We began with a nanobody of 122 residues, set against a Vibrio non-canonical purine NTP pyrophosphatase, with all three CDR loops touching the enzyme. Every effect here came from a computer model of the complex, and neither structures nor outcomes were confirmed by experiment.

The target sequence: MKIVTSNQKKLGEFRRLLQDNSITAALGLDLKEVASDDPITVIKYKCLAAGEGCVVEDTVLEIDGECVTDIRYKLSELQDRSTPSRLSWITTLGLITNGTLSVYQGVILGDFKPCPILPNDAFGFDPYFKPDGSDSTLYELELLGDKDLYSARHKAITALKNGSRLLALPISEIPPWTGAWQNEE

The starting nanobody: QVQLVESGGGSVQPGGSLRLSCVVSGYTFNIYYVGWFRQVPGKGLEWVSGIYLIGGNTYYADSVKGRFTISQDNAKNTVYLQMNSLKPEDTAMYYCAAYELDSRGESLYAYWGKGTQVTVSS

Modelled complex:
């Protein structure tokens, strides 16, 4: 199995969660993304570009139901809201096997938690994300060793491991993309 | 790369004032938050104050509220900590930290200065 990623931490999570150290990165693939707010549409065309046997990943943060383009411009506003904003981490995986595209997804819902005191060693947005079902942020859960219970990527990889597909379709049924392409930076 | 340089430390009598500066230079585009921390030898780091560079929201530890003021001058890429009514227990090495977060919120990194000593003694 090959994973299309340049992110060594993501590769390590795939190896750990699938219990397979033989998993390799598909190097030299620069995959363009279609301009779409639908994670399923994004993963379809990203998988077609990667080809057979490559796992493709896309992870998005949504705030109040909308994809975030630059979280840094929203953080000060979110800190001061009287009602917590609703958050979603959505990880979508795609894999083509024998001409069939399989899609897997993990979703974590939560509330924004103000964090005026940033820790020295936080991972990304985790100090601000309090998942449903926990009184702790993702950062605090990681310190306790419990973050995997509330990880969108963990849920998506578990679905892939178990064959629990969100959808499957023949690649022959996917039309050529005629829309815009996302700027890549 | 991002570099931080603190200045403005020194010795002062109790009740006195100092103004610390933290100059942030280099590729600073993704820096969104600056914090001041302090450390007494043999103890851990203590967060003192922080500022969101976008929006300007400021925050303070209870031990310094009403005495310390954090502010920014974006034209100079500088964050200040005005310290008034200084007490002997404010004696510490003071560090600034600049926090970088990517636009998607997947990666956070902190850059640290070398610190500036503040000594409050009678």
């Amino acid at each position: 199995m090959k994973i299309v990623t340049s992110n060594q931490k993501k590769l390590g999570e795939f190896r750990r969660l699938l219990q397979d150290n033989s998993i390799t990165a598909a190097l030299g693939l620069d995959l363009k993304e279609v301009a779409s707010d639908d994670p399923i549409t994004v993963i379809k065309y990203k998988c077609l570009a990667a080809g057979e046997g490559c796992v493709v990943e896309d992870t998005v943060l949504e705030i109040d139901g909308e994809c975030v383009t630059d979280i840094r411009y929203k953080l000060s506003e979110l800190q001061d809201r009287s009602t917590p904003s609703r958050l979603s981490w959505i990880t979508t995986l795609g894999l083509i096997t024998n001409g069939t595209l399989s899609v897997y997804q993990g979703v974590i819902l939560g509330d924004f938690k103000p964090c005026p005191i940033l820790p020295n060693d936080a991972f990304g947005f985790d100090p601000y994300f309090k998942p449903d079902g926990s009184d702790s942020t993702l950062y605090e859960l990681e310190l306790l060793g419990d973050k995997d219970l509330y990880s969108a990527r963990h849920k998506a990889i578990t679905a892939l491991k178990n064959g629990s597909r969100l959808l499957a379709l023949p690649i022959s049924e996917i039309p050529p993309w005629t829309g815009a392409w996302q700027n890549e930076e | 790369q991002v570099q931080l340089v603190e200045s403005g430390g020194g010795s002062v009598q109790p009740g006195g004032s100092l103004r610390l500066s933290c100059v942030v230079s280099g590729y600073t585009f993704n820096i969104y938050y600056v914090g001041w921390f302090r450390q007494v030898p043999g103890k851990g780091l203590e967060w003192v104050s922080g500022i969101y560079l976008i929006g300007g929201n400021t925050y303070y530890a209870d031990s310094v509220k009403g005495r310390f003021t954090i502010s920014q001058d974006n034209a100079k890429n500088t964050v200040y900590l005005q310290m008034n009514s200084l007490k002997p227990e404010d004696t510490a090495m003071y560090y600034c930290a600049a926090y970088e977060l990517d636009s998607r919120g997947e990666s956070l990194y902190a850059y640290w200065g070398k610190g500036t000593q503040v000594t409050v003694s009678s």

With each chain numbered sequentially, CDR1 and CDR2 lay against the target's helix carrying R72, L75 and S76, and against its loop from C115 to L118. CDR3 made backbone hydrogen bonds with target I71 and F125 and reached out to E33. Each mutant was compared with the parent sequence, meaning the best design up to that point.

We first had L to T at position 108, in CDR3, and predicted binding decreased relative to the parent. The leucine had rested on target G124, whereas the mutant could not be placed with confidence. A shorter, more polar side chain probably covered that stretch of backbone poorly.

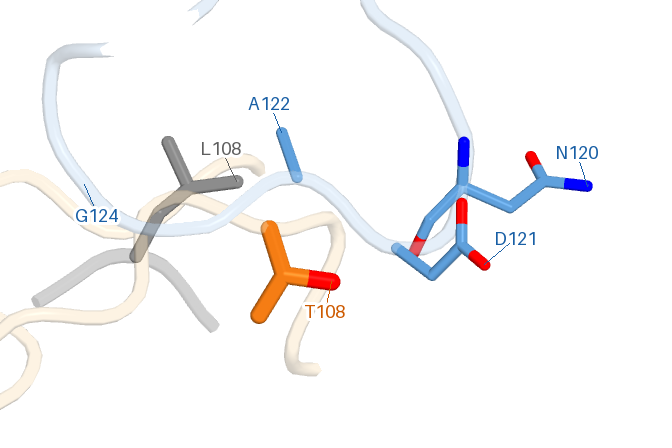
L to T at position 108, overlaid on the parent's pose near target N120, A122 and G124, with the old side chain gray, the new one orange and target residues blue. The close-ups each come from a single predicted structure, whose polar contacts are dashed; the text follows the consensus of the predictions, so the two can differ.

The model placed L to M at position 101, also in CDR3, above the parent. Leucine had touched target I71, R72 and G124. Methionine kept I71 and G124 and traded R72 for L75 and F125, while binder E106 gained a salt bridge to target R153. The longer, flexible chain seemed to reach this hydrophobic patch more easily. This mutant became the parent.

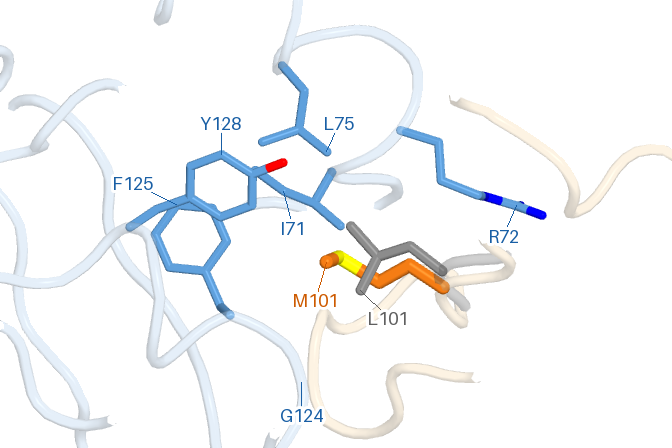
L to M at position 101, among target I71, R72, L75, G124 and F125.

Introduced together, Y to L at position 52 and L to Q at position 108 severely impaired predicted binding. In CDR2, Y52 had lain against target L75 and Q79 and hydrogen-bonded to Q79 and Y128, bonds a leucine side chain cannot make. Glutamine, meanwhile, put a polar group where L108 had met target G124. No reliable pose emerged, and either mutation could have been responsible.

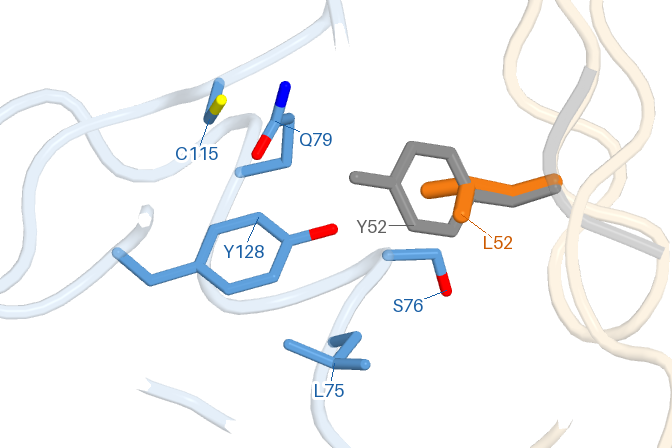
Y to L at position 52, overlaid on the parent's pose near target L75, Q79 and Y128.

With V to T at position 34 and M to L at position 101, predicted affinity was greatly diminished. The reversion removed the methionine from its hydrophobic patch, and no dependable pose remained. Yet the starting design had docked with L101, and differed from this mutant only at position 34. Since V34, in CDR1, had no steady contact with the target, threonine may have disturbed the nanobody's own core.

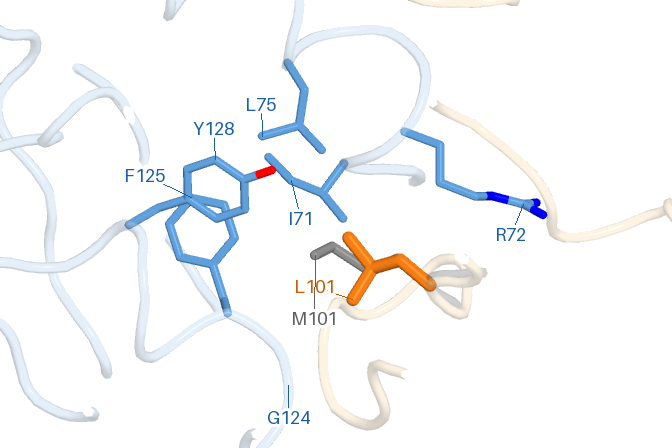
M to L at position 101, beside target I71, L75, G124 and F125.

For the binder carrying Y to Q at position 59 and S to D at position 107, the modelled association was strongly disfavored. Y59, in CDR2, had sat on target P116, a natural partner for an aromatic ring, while S107, in CDR3, only grazed target N7 and G124. The model found no convincing pose, and we could not separate the lost ring from the added charge.

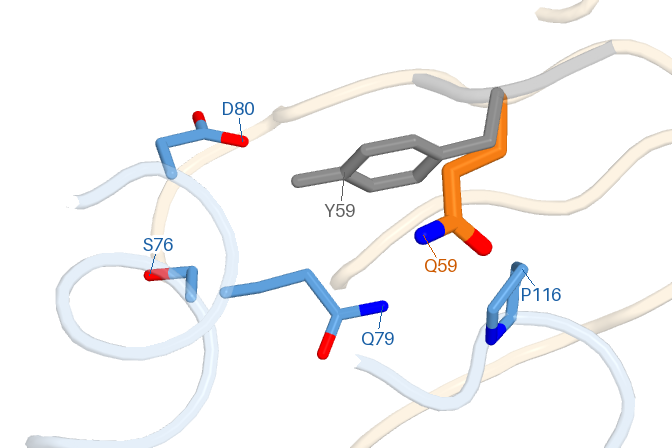
Y to Q at position 59, overlaid on the parent's pose near target Q79 and P116.

When it came to N to D at position 30, in CDR1, predicted binding stayed about where it was. A hydrogen bond to target R72 became a salt bridge, while binder M101 lost touch with target L75. The charge pair may have been too exposed to add much, and the parent was kept.

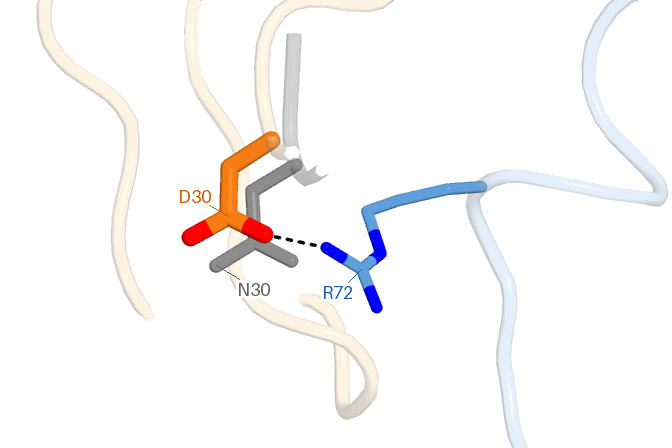
N to D at position 30, beside target R72.

With S to R at position 107, binding was expected to fall sharply. Serine had only brushed target N7 and G124, yet arginine left no trustworthy pose. Perhaps this part of CDR3 had no room for a long, charged side chain.

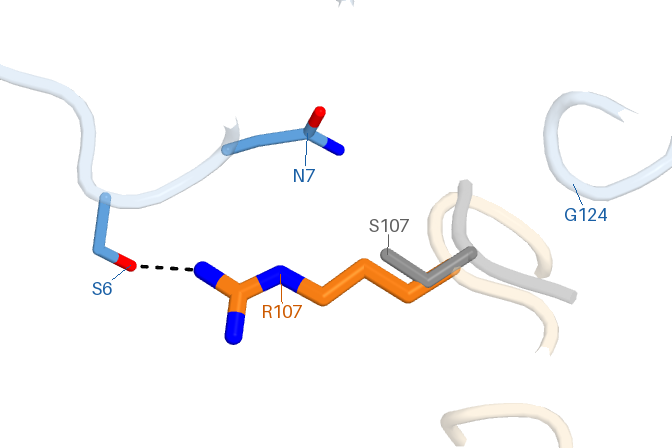
S to R at position 107, near target S6, N7 and G124.

The prediction put Y to E at position 99 far below the parent. This CDR3 tyrosine had both leaned on target L118 and hydrogen-bonded to its backbone. Glutamate offers little hydrophobic surface and cannot donate that bond, which may be why the mutant had no well-defined placement.

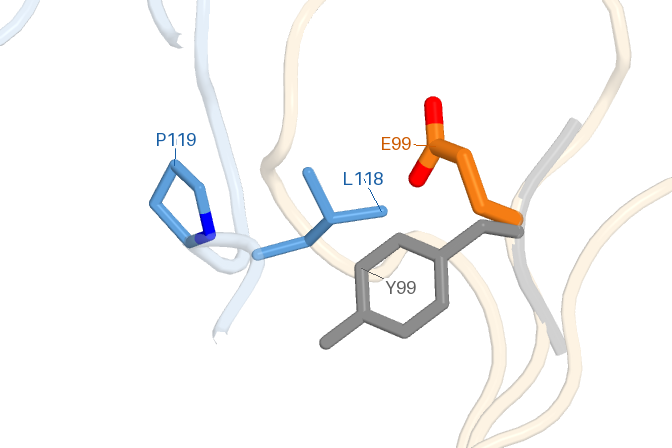
Y to E at position 99, overlaid on the parent's pose near target L118 and P119.

Made together in CDR3, R to K at position 104 and Y to T at position 109 improved predicted binding. Lysine kept arginine's salt bridges to target E33 and D58 but dropped its hydrogen bond to the backbone of T59. Threonine grazed target N120, where tyrosine had made no lasting contact, and binder E106 lost its bridge to target R153. These contacts did not explain the gain, but both mutations passed into the parent.

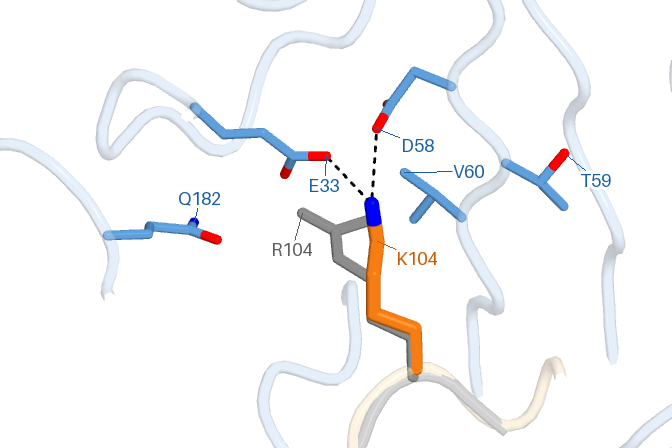
R to K at position 104, facing target E33, D58 and T59.

With Y to V at position 32, in CDR1, predicted affinity rose over the parent. Valine still touched target R72 and L75, though the hydrogen bond to Y128 was gone. Binder Y52 now packed against target Y128 and bonded to the backbone of C115, and binder N57 bonded to target S76, while a few other contacts lapsed. The smaller side chain may have let CDR2 settle more snugly, and it was carried forward.

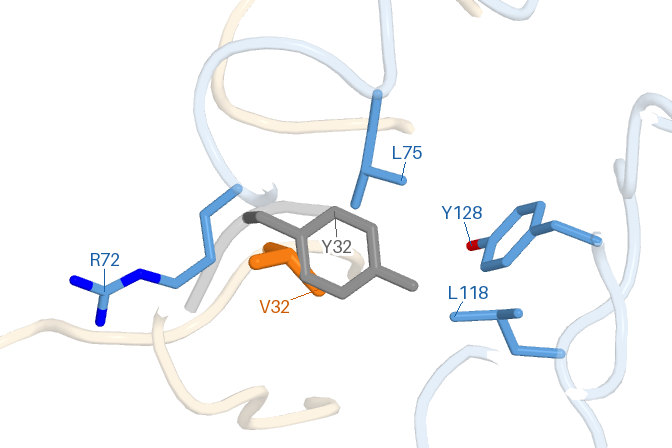
Y to V at position 32, among target R72, L75, L118 and Y128.

For the mutant with V to E at position 32 and S to N at position 103, the computed association was much less favorable. Glutamate still lay on target R72 and L75. Asparagine, in CDR3, kept serine's contacts with target D70 and I71 and added a hydrogen bond to the backbone of T69. Elsewhere, binder I54 lost its bond to target S76, and binder E106 its bond to target T59. Burying a charge beside L75 might have been costly, but neither mutation was tested alone.

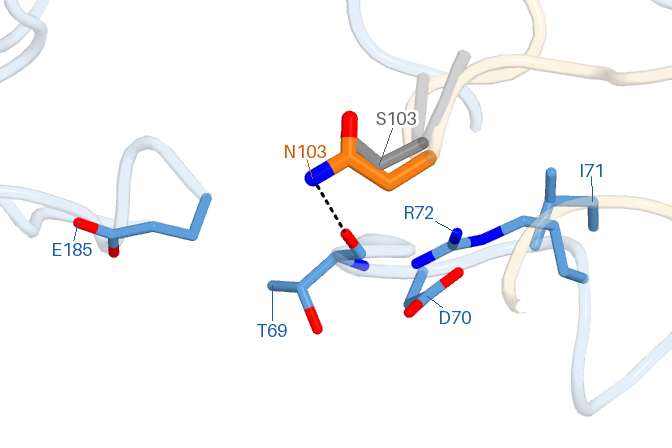
S to N at position 103, beside target T69, D70 and I71.

As for Y to N at position 52, predicted binding got much worse. Asparagine held on to target Q79 but lost the tyrosine's reach to L75, Y128 and the backbone of C115. Binder I54 also let go of target Y73 and S76. Apparently a small polar group could not replace a ring spanning the site.

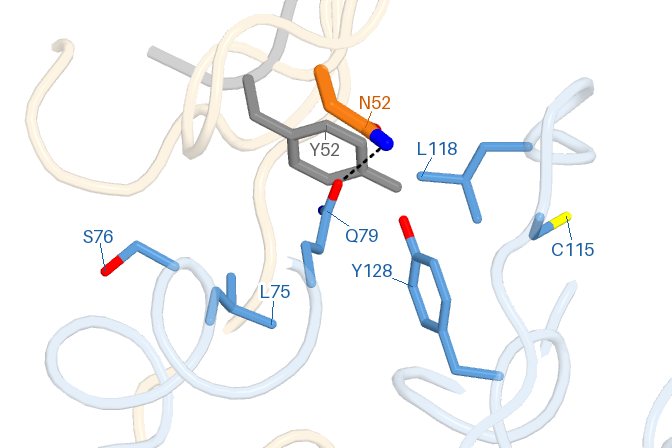
Y to N at position 52, among target L75, Q79, C115 and Y128.

After D to N at position 102, in CDR3, binding was expected to stay roughly level. Both residues only skimmed target I71 and R72, suggesting that the charge mattered little, although some bonds shifted elsewhere. The parent stayed as it was.

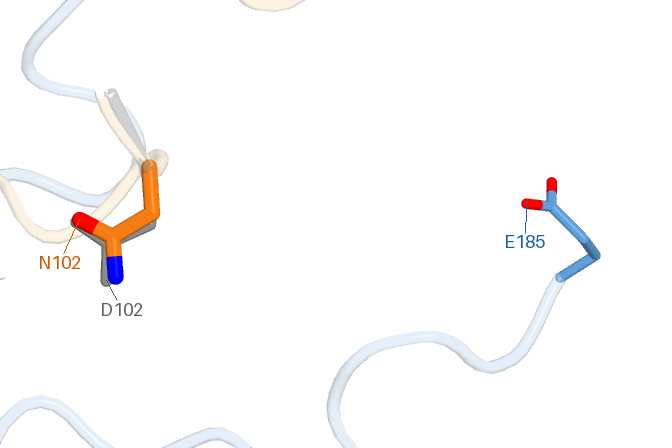
D to N at position 102, near target E185.

The model ranked G to D at position 105 well beneath the parent. The glycine's backbone had bonded to that of target F125, whereas aspartate made no steady contact. Binder S103 also lost its hold on target D70 and I71. Glycine probably allowed a close approach or a turn in CDR3 that aspartate could not adopt.

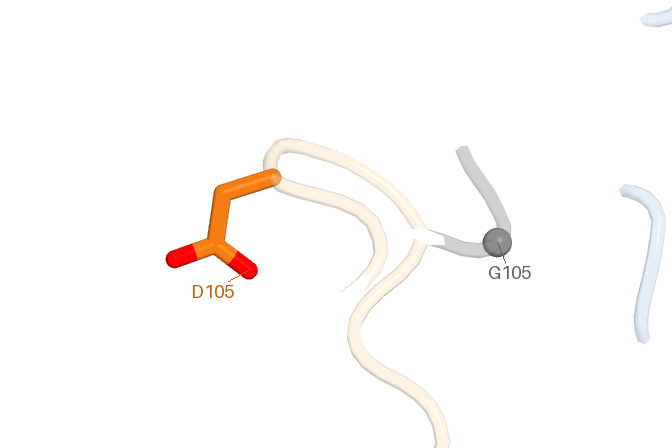
G to D at position 105, with the old binder overlaid on the new pose and no target residue near enough to draw.

Putting in Y to R at position 52 greatly weakened predicted binding. The tyrosine's contacts with target L75, Q79, C115 and Y128 gave way to an uncertain pose. Arginine has length and hydrogen-bond donors, but it seemed no substitute for a neutral aromatic ring.

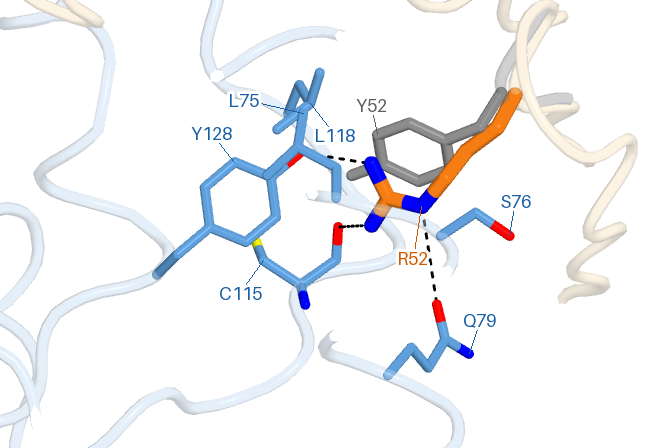
Y to R at position 52, among target L75, Q79, C115 and Y128.

With N to G at position 30 and I to W at position 54, predicted affinity improved. Glycine gave up the hydrogen bond to target R72. In CDR2, isoleucine had touched target R72 and Y73, while tryptophan lay on Y73 alone, plausibly a good aromatic pairing. The backbone bond to target S76 passed from binder position 54 to G55, and binder Y59 took over from Y52 in bonding to target Q79. Neither mutation could be credited separately, and both joined the parent.

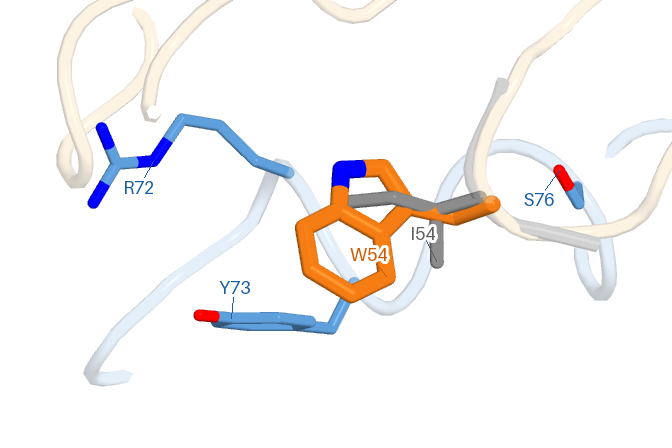
I to W at position 54, beside target R72, Y73 and S76.

For the binder carrying Y to L at position 33 and G to T at position 55, the predicted association was disfavored. Leucine, in CDR1, kept the contact with target L118 but lost the tyrosine's packing and backbone hydrogen bond at P116. Threonine still bonded to target S76, but binder Y52 lost its bond to target C115 and its packing on Y128. Either the missing ring or the added bulk in CDR2 could have loosened the fit.

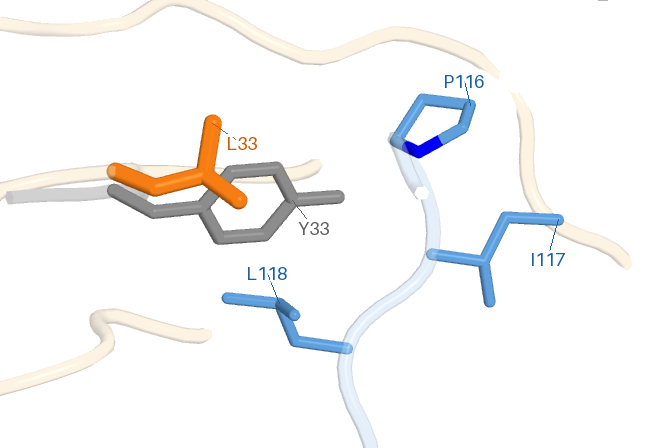
Y to L at position 33, beside target P116, I117 and L118.

The best design overall therefore carried G30, V32, W54, M101, K104 and T109. It had a confidently modelled interface and was predicted to bind far better than the start.

Its sequence was: QVQLVESGGGSVQPGGSLRLSCVVSGYTFGIVYVGWFRQVPGKGLEWVSGIYLWGGNTYYADSVKGRFTISQDNAKNTVYLQMNSLKPEDTAMYYCAAYEMDSKGESLTAYWGKGTQVTVSS

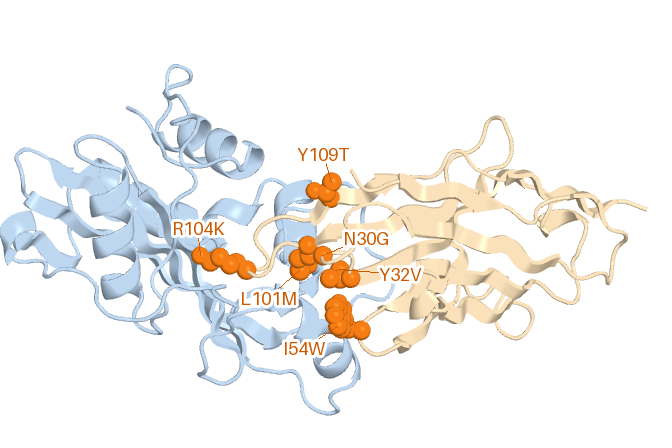
The whole final complex, with the target pale blue, the binder pale orange and the side chains that differ from the start as orange spheres.

So what did this target want? The predictions favored tyrosine at binder position 52, spanning target L75, C115 and Y128, and at 99, against target L118. The tyrosines at 33 and 59, on target P116, also looked worth keeping, though each was only replaced alongside another mutation. Hydrophobic side chains suited the binder's other packing sites: a compact valine at 32 and a flexible methionine at 101 against target R72 and L75, leucine at 108 over target G124, and possibly tryptophan at 54 on target Y73.

In CDR3, the favored designs kept a positive charge at 104 facing target E33 and D58, glycine at 105, a small serine at 107, and the backbone bonds to target I71 and F125. Changing the charge at binder positions 30 or 102 made little difference. What the predictions argued against was replacing the central tyrosines, making hydrophobic contacts polar, or putting charged side chains at 105 or 107.